# Substitutions in a nanobody directed at a DUF6908 domain-containing protein

Target, a DUF6908 domain-containing protein from Candidatus Levybacteria bacterium RBG_16_35_11: MIKNNRLEIQNIVEKILRKYSIDPTGESYYLKLSMPNYDDLVIEKEGEQVLVGHYYHHSSGDLISDPVLAFTYNHGYWYPVRIEQVPGDTICSFVKNGKRMIYPDRIKEFRSFQRMFARNIMEQGWLENGVRII

Starting binder, a 118-residue nanobody (VHH): EVQLVESGGGLVQPGGSLRLSCTASGMISSISSMGWYRQAPGNQRELAATILGDVFKYYADSVKGRFTISRDKNTVYLQMNSLKPEDTAVYYCHLRLIGAPRGAGDYWGQGTQVTVSS

The two are predicted to dock like this:
Amino acid sequence: MIKNNRLEIQNIVEKILRKYSIDPTGESYYLKLSMPNYDDLVIEKEGEQVLVGHYYHHSSGDLISDPVLAFTYNHGYWYPVRIEQVPGDTICSFVKNGKRMIYPDRIKEFRSFQRMFARNIMEQGWLENGVRII
Amino acid sequence: EVQLVESGGGLVQPGGSLRLSCTASGMISSISSMGWYRQAPGNQRELAATILGDVFKYYADSVKGRFTISRDKNTVYLQMNSLKPEDTAVYYCHLRLIGAPRGAGDYWGQGTQVTVSS
């Protein structure tokens, strides 16, 4: 990826992180926000992996992604990896023999989906009205 | 509250085609996915096809190549070609909203019967 525009979801999530004094460039972070009438919003980073999304509790007790967007963090930018949801994940990139391989059409579709997801985060008021619970 | 209105089921001979449609109405903010599940007598409800947002399509192996899902705003379509007797089932429209309230993540239509019989 030659173009270094930050994804819309990265922009809004990093604003949220800064509101809670969390360094977006840190090795790890975990933030869980609650808001009435929505499943919790979870924002986490561990090493190069960033996850952003919603989960719900299945009656079995399992925590189910719905959806969760996964990214790899490299030099200040988030890059698409996958979308997790029932009935299955959509893989957009993966590592093979030490190189990150991509599915170009899936990357394009991921960028469209994350733009919609970012807009939802903004319009639902997570920055202004989210309540930190972790 | 979201309501789903399905149409397009019916009786068809093997090898025939049907087109299902489902329109969502009510308070619809952001749709995570829309799709179709089916349930034959004596079986559990199973996924036939779903579309994430309006771009990522997923098909059960049993229908891949024969069914085509598409979405236009709040309406999802299932074009079913080369129908087989094993496709006989009640087809349920399914919708999931992004960030839906706890315990209320999925919406279902009332179902439409598809019968494939000579």
């Amino acid at each position: 990826m030659i173009k270094n525009n930050r994804l819309e979801i990265q922009n809004i999530v990093e604003k949220i992180l800064r509101k809670y004094s969390i360094d977006p460039t840190g090795e790890s972070y975990y933030l869980k926000l609650s808001m009435p009438n929505y499943d919790d919003l979870v924002i986490e980073k561990e090493g190069e992996q960033v996850l952003v999304g919603h989960y719900y509790h299945h009656s079995s007790g399992d925590l189910i992604s719905d959806p969760v967007l996964a990214f790899t963090y490299n030099h200040g930018y988030w890059y698409p990896v996958r979308i997790e949801q029932v009935p299955g994940d959509t893989i957009c990139s993966f590592v093979k023999n030490g190189k990150r391989m991509i599915y170009p059409d899936r990357i394009k579709e991921f960028r469209s989906f994350q733009r919609m997801f970012a807009r939802n985060i903004m319009e639902q008021g997570w920055l202004e009205n989210g309540v930190r619970i972790i | 509250e979201v309501q789903l209105v399905e149409s397009g089921g019916g009786l068809v001979q093997p090898g025939g085609s049907l087109r299902l449609s489902c329109t969502a109405s009510g308070m619809i903010s952001s749709i995570s996915s829309m799709g179709w599940y089916r349930q034959a007598p004596g079986n559990q409800r199973e996924l036939a096809a779903t579309i994430l947002g309006d771009v990522f399509k997923y098909y059960a192996d049993s229908v891949k190549g024969r069914f085509t899902i598409s979405r236009d705003k709040n309406t999802v379509y299932l074009q079913m070609n080369s129908l087989k007797p094993e496709d006989t089932a009640v087809y349920y429209c399914h919708l999931r909203l992004i960030g839906a309230p706890r315990g209320a993540g999925d919406y279902w239509g009332q179902g439409t019967q598809v019968t494939v019989s000579s």

The site combines a hydrophobic helical surface (target F113, M116 and F117), a strand-and-loop patch (target I83, Q85, P87 and T90) and an acidic pair (target D39 and D66). In the starting design, binder CDR2 covers the patch and part of the helix, CDR3 meets the helix and the acidic pair, and CDR1 hydrogen-bonds to target N120.

All structures and binding effects here are computed, not measured. Each mutant is built on and compared with the working design, the best so far. Numbering runs sequentially along each chain rather than by an antibody scheme, and substitutions are always in the binder.

## 1. S32E

Binder S32, in CDR1, only grazes target P67 and F113. Glutamate is predicted to be tolerated, with no clear gain, and is not kept. It lies against target D66 and P67, where repulsion from the aspartate may cancel the benefit of added packing.

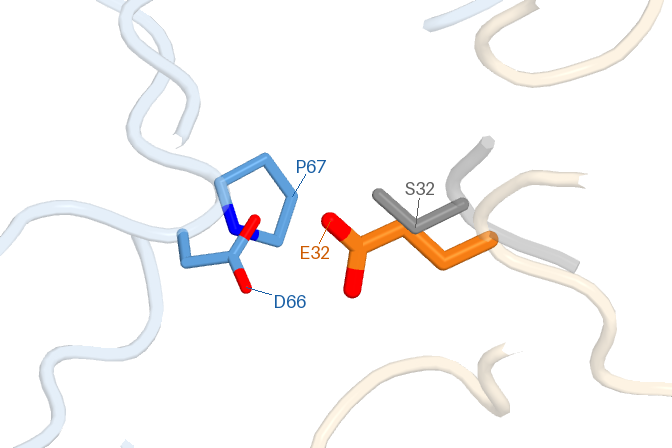
S32E beside target D66 and P67, with the old side chain gray, the new one orange and target residues blue. Dashes in these pictures mark polar contacts in a single prediction; some don't hold up in repeat predictions, and the text doesn't count them.

## 2. I98Y

Binder I98, in CDR3, rests against target M116 and F117. The tyrosine mutant is predicted to bind worse and is dropped. It cannot be placed reliably on the target; the larger ring may be hard to accommodate beside the helix.

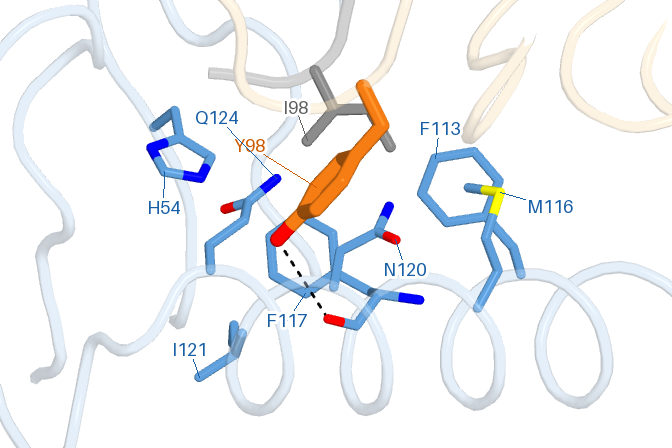
I98Y among target residues including H54, F113, M116 and F117.

## 3. I98P + R102P

This CDR3 pair replaces binder I98, which contacts target M116 and F117, and binder R102, which just brushes target D39. The mutant ranks better and becomes the working design.

Binder P98 now meets target D66 and P67, and binder P102 lies against target Y56. In CDR1, binder I31 gains contact with target F113, M116 and F117, while binder S30 loses its hydrogen bond to target N120. The prolines may stiffen CDR3 in a shape that leaves the helix to CDR1, but neither can be credited alone.

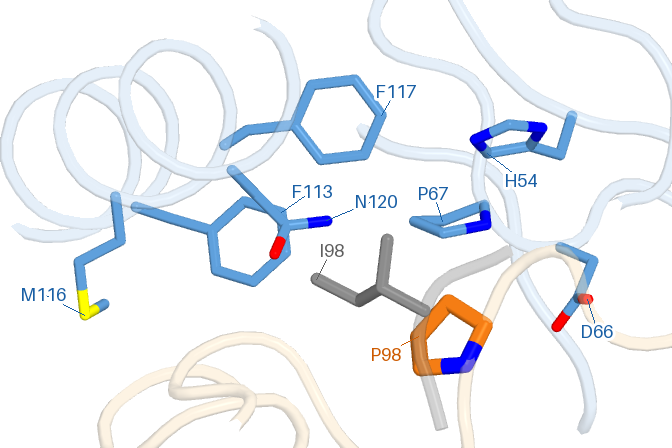
I98P with target residues including D66, P67, M116 and F117.

## 4. S30G + G53P

Binder S30 in CDR1 contacts target M116, and binder G53 in CDR2 lightly touches target F113. The pair is predicted to be severely damaging and is discarded. No dependable binding arrangement emerges. Glycine could loosen CDR1, or proline could force unsuitable backbone angles on CDR2.

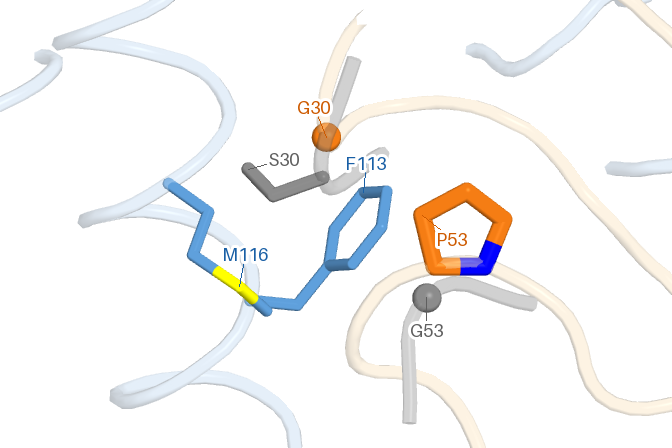
S30G + G53P laid onto the working design's pose, near target F113 and M116.

## 5. G53P + G99V

Binder G53 sits at the edge of target F113, while binder G99 in CDR3 hydrogen-bonds through its backbone to target D66 and to the backbone of target D39. This mutant is a far poorer predicted binder, so both glycines stay. Its placement is uncertain. Either position may need glycine's small size or backbone freedom, and the two effects cannot be separated.

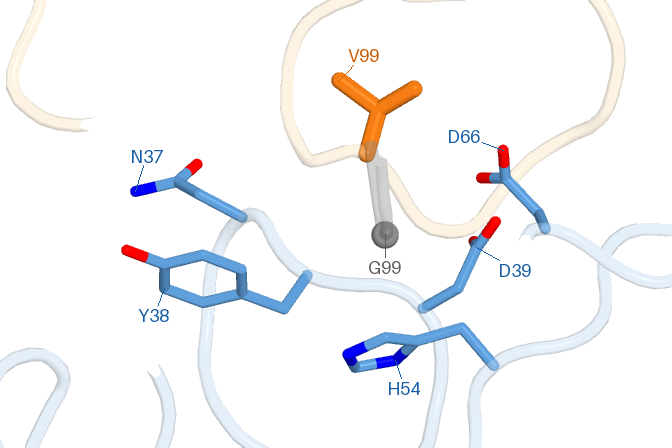
G99V superimposed on the working design's pose, near target Y38, D39 and D66.

## 6. G99K

Here binder G99, with its backbone hydrogen bonds to target D39 and D66, changes alone. Lysine is expected to hurt greatly and is rejected. Despite the nearby acids, no convincing complex results. The position probably requires a backbone shape or close approach that side chains hinder, which would also fit the valine-containing mutant.

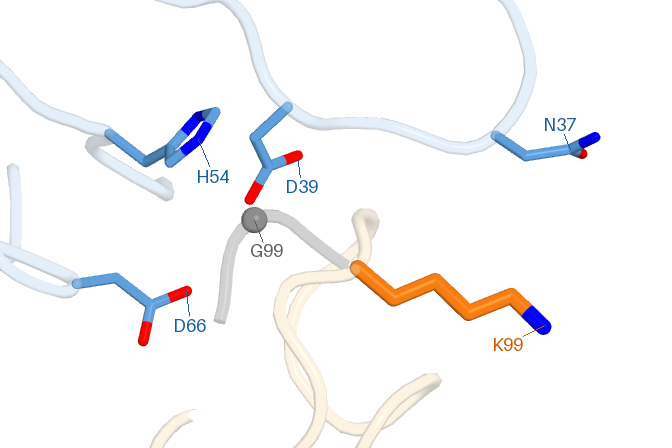
G99K overlaid on the working design's pose, with target N37, D39, H54 and D66.

## 7. S33A

Binder S33, in CDR1, makes no consistent contact with the target. The alanine mutant ranks far worse, and serine is retained. The mutant has no well-defined binding mode, and interface contacts do not explain the loss. The hydroxyl might support the nanobody's own loop structure.

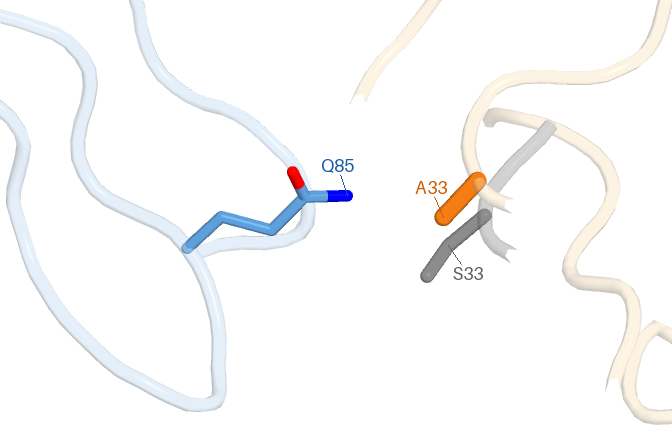
S33A shown with target Q85.

## 8. I31L

Binder I31, in CDR1, lies across target F113, M116, F117 and N120. The leucine mutant is predicted to bind worse and is set aside. Leucine reaches the same target residues, so the difference may be one of shape, with β-branched isoleucine fitting the helix more closely.

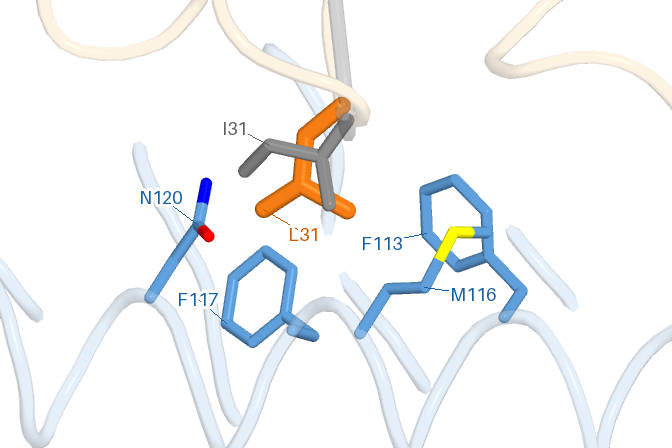
I31L against target F113, M116, F117 and N120.

## 9. P101S + P102T

In CDR3, binder P101 contacts target N37 and binder P102 contacts target Y56. Replacing both is predicted to be highly damaging, and the working design stands. The mutant's position on the target is unresolved. Losing both rings may make the loop too flexible or sacrifice packing against the tyrosine.

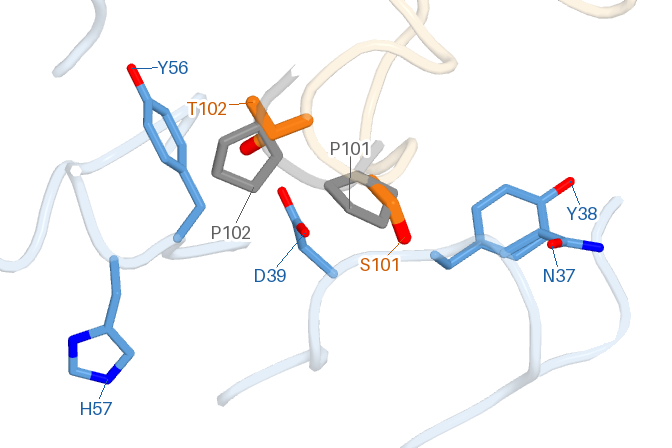
P101S + P102T with target residues including N37, D39 and Y56.

## 10. S30I + L52I

Binder S30 touches target M116, and binder L52 in CDR2 nestles against target P67, Q85 and F113. The mutant ranks worse and is not carried forward.

Binder I30 contacts target M116 and R119, while binder I52 keeps target Q85 and F113 but loses target P67. Binder Y58 gains a hydrogen bond to the backbone of target G88, and binder F56 loses contact with target F110. Lost CDR2 packing may outweigh the gains, although either substitution could be responsible.

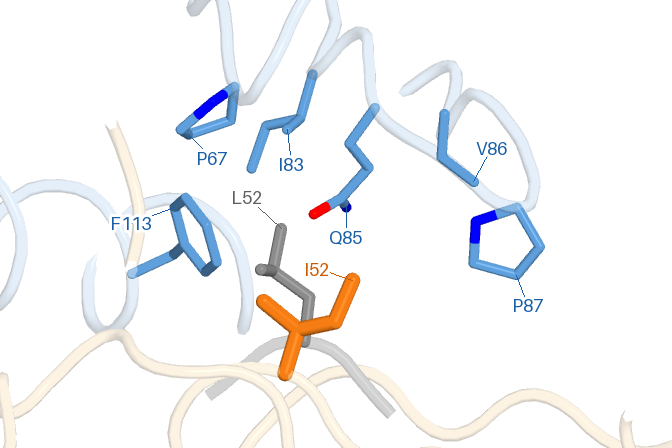
L52I among target residues including P67, Q85 and F113.

## 11. P101S

Binder P101, which leans on target N37, is now replaced on its own. Serine is predicted to be tolerated but offers no clear advantage, so proline stays. The serine's backbone hydrogen-bonds to target D39, perhaps offsetting lost packing. This suggests that the damage in mutant 9 comes from P102T or from losing both prolines together.

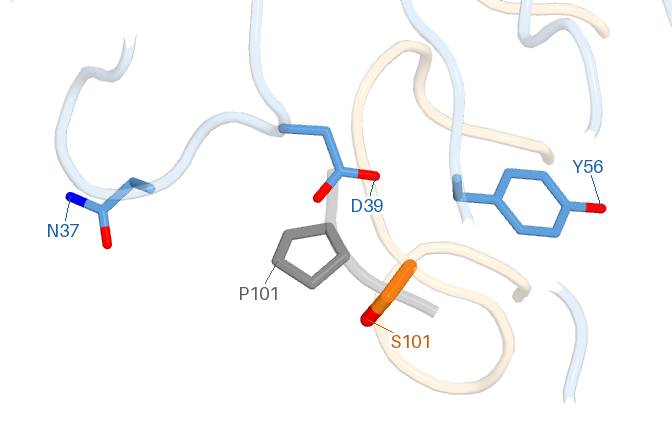
P101S near target N37, D39 and Y56.

## 12. Y58V

Binder Y58, in CDR2, rests on target P87. The valine mutant is predicted to bind far worse and is discarded. No reliable complex is obtained. Aromatic rings often stack well on proline, and valine is probably too short to replace that contact.

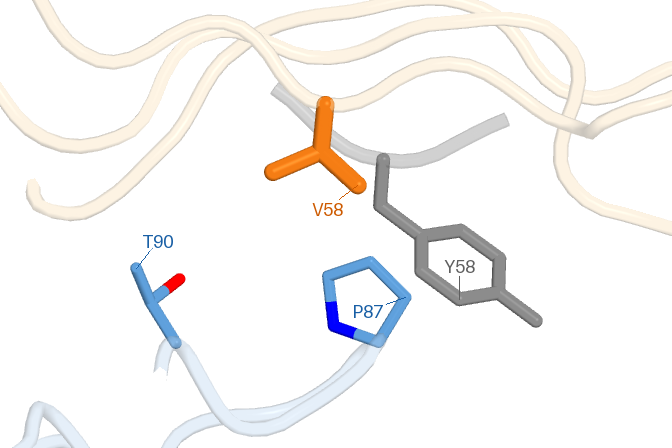
Y58V beside target P87 and T90.

## 13. L52G

Binder L52 spans target P67, Q85 and F113. Glycine is expected to hurt severely, and leucine is kept. The mutant settles into no clear orientation. Removing the side chain likely leaves a gap where parts of the site meet, in keeping with the reduced packing of isoleucine here.

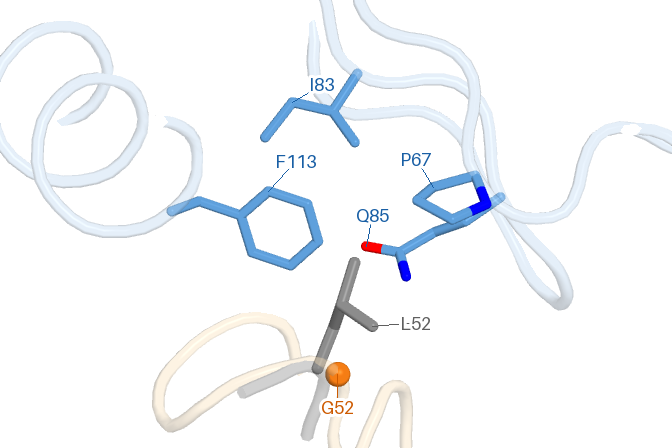
L52G with target P67, I83, Q85 and F113.

## 14. L97R

Binder L97, in CDR3, makes only marginal contact with target D66. Arginine is predicted to be strongly advantageous and enters the working design.

Binder R97 forms a salt bridge with target D39. Binder R96 gains packing against target Y56 and D66, and binder S30 regains its hydrogen bond to target N120. Binder I31 loses target N120, framework residue L47 loses target P87, and binder G99 loses its backbone bond to target D39. Better charge pairing with the acidic patch plausibly outweighs these losses.

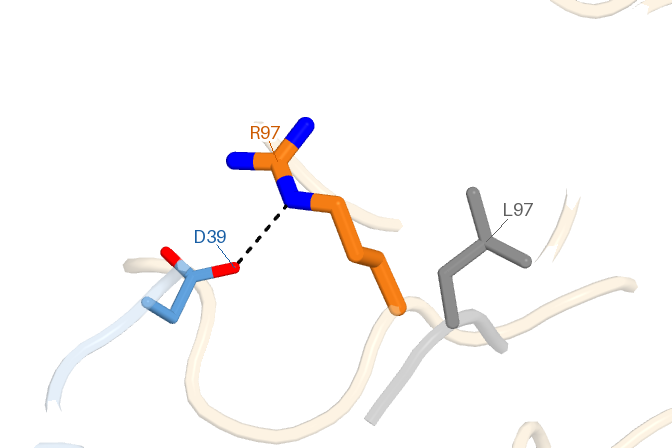
L97R beside target D39.

## 15. F56W

Binder F56, in CDR2, sits among target I83, T90, E109, F110 and F113. The tryptophan mutant ranks far worse and is not adopted. Its contacts cannot be assigned with confidence, but the larger indole may overfill a space that suits a phenyl ring.

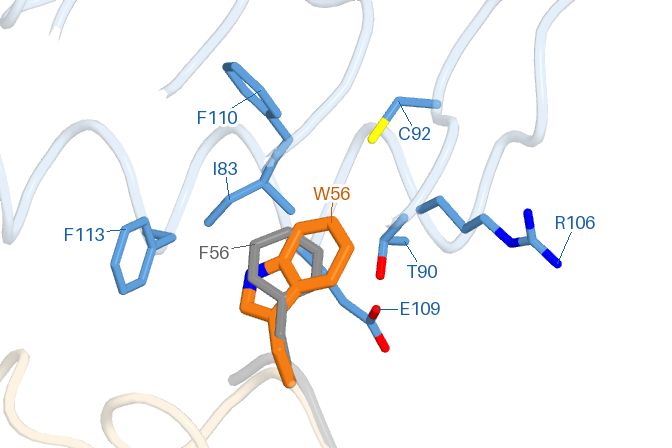
F56W among target residues including I83, T90, E109, F110 and F113.

## Final design and interface preferences

The best design overall is mutant 14, carrying L97R + I98P + R102P. It is predicted to bind far better than the starting nanobody, and its interface is modelled with confidence.

Final sequence: EVQLVESGGGLVQPGGSLRLSCTASGMISSISSMGWYRQAPGNQRELAATILGDVFKYYADSVKGRFTISRDKNTVYLQMNSLKPEDTAVYYCHLRRPGAPPGAGDYWGQGTQVTVSS

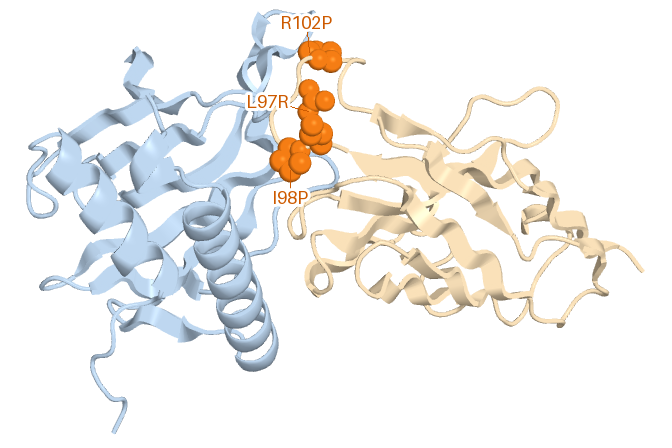
The final complex, with the target pale blue, the binder pale orange and the side chains from L97R + I98P + R102P as orange spheres.

At the acidic patch, the predictions favor arginines, with binder R96 pairing with target D66 and binder R97 with target D39. They also favor the CDR3 prolines, introduced together: binder P98 on target H54 and P67, and binder P102 on target Y56. Between them, binder position 99 is best left as glycine, whose backbone hydrogen-bonds to target D66.

Elsewhere, the predictions favor closely fitted hydrophobic side chains. Binder I31, L52 and F56 surround target F113, and binder Y58 covers target P87. Alongside them, binder S29 and S30 hydrogen-bond to target N120.

In the binder, S32E and P101S appear neutral where tested. The predictions argue against larger rings at positions 56 and 98, shortened side chains at 52 and 58, leucine at 31, lysine at 99, and removal of the hydroxyl at 33.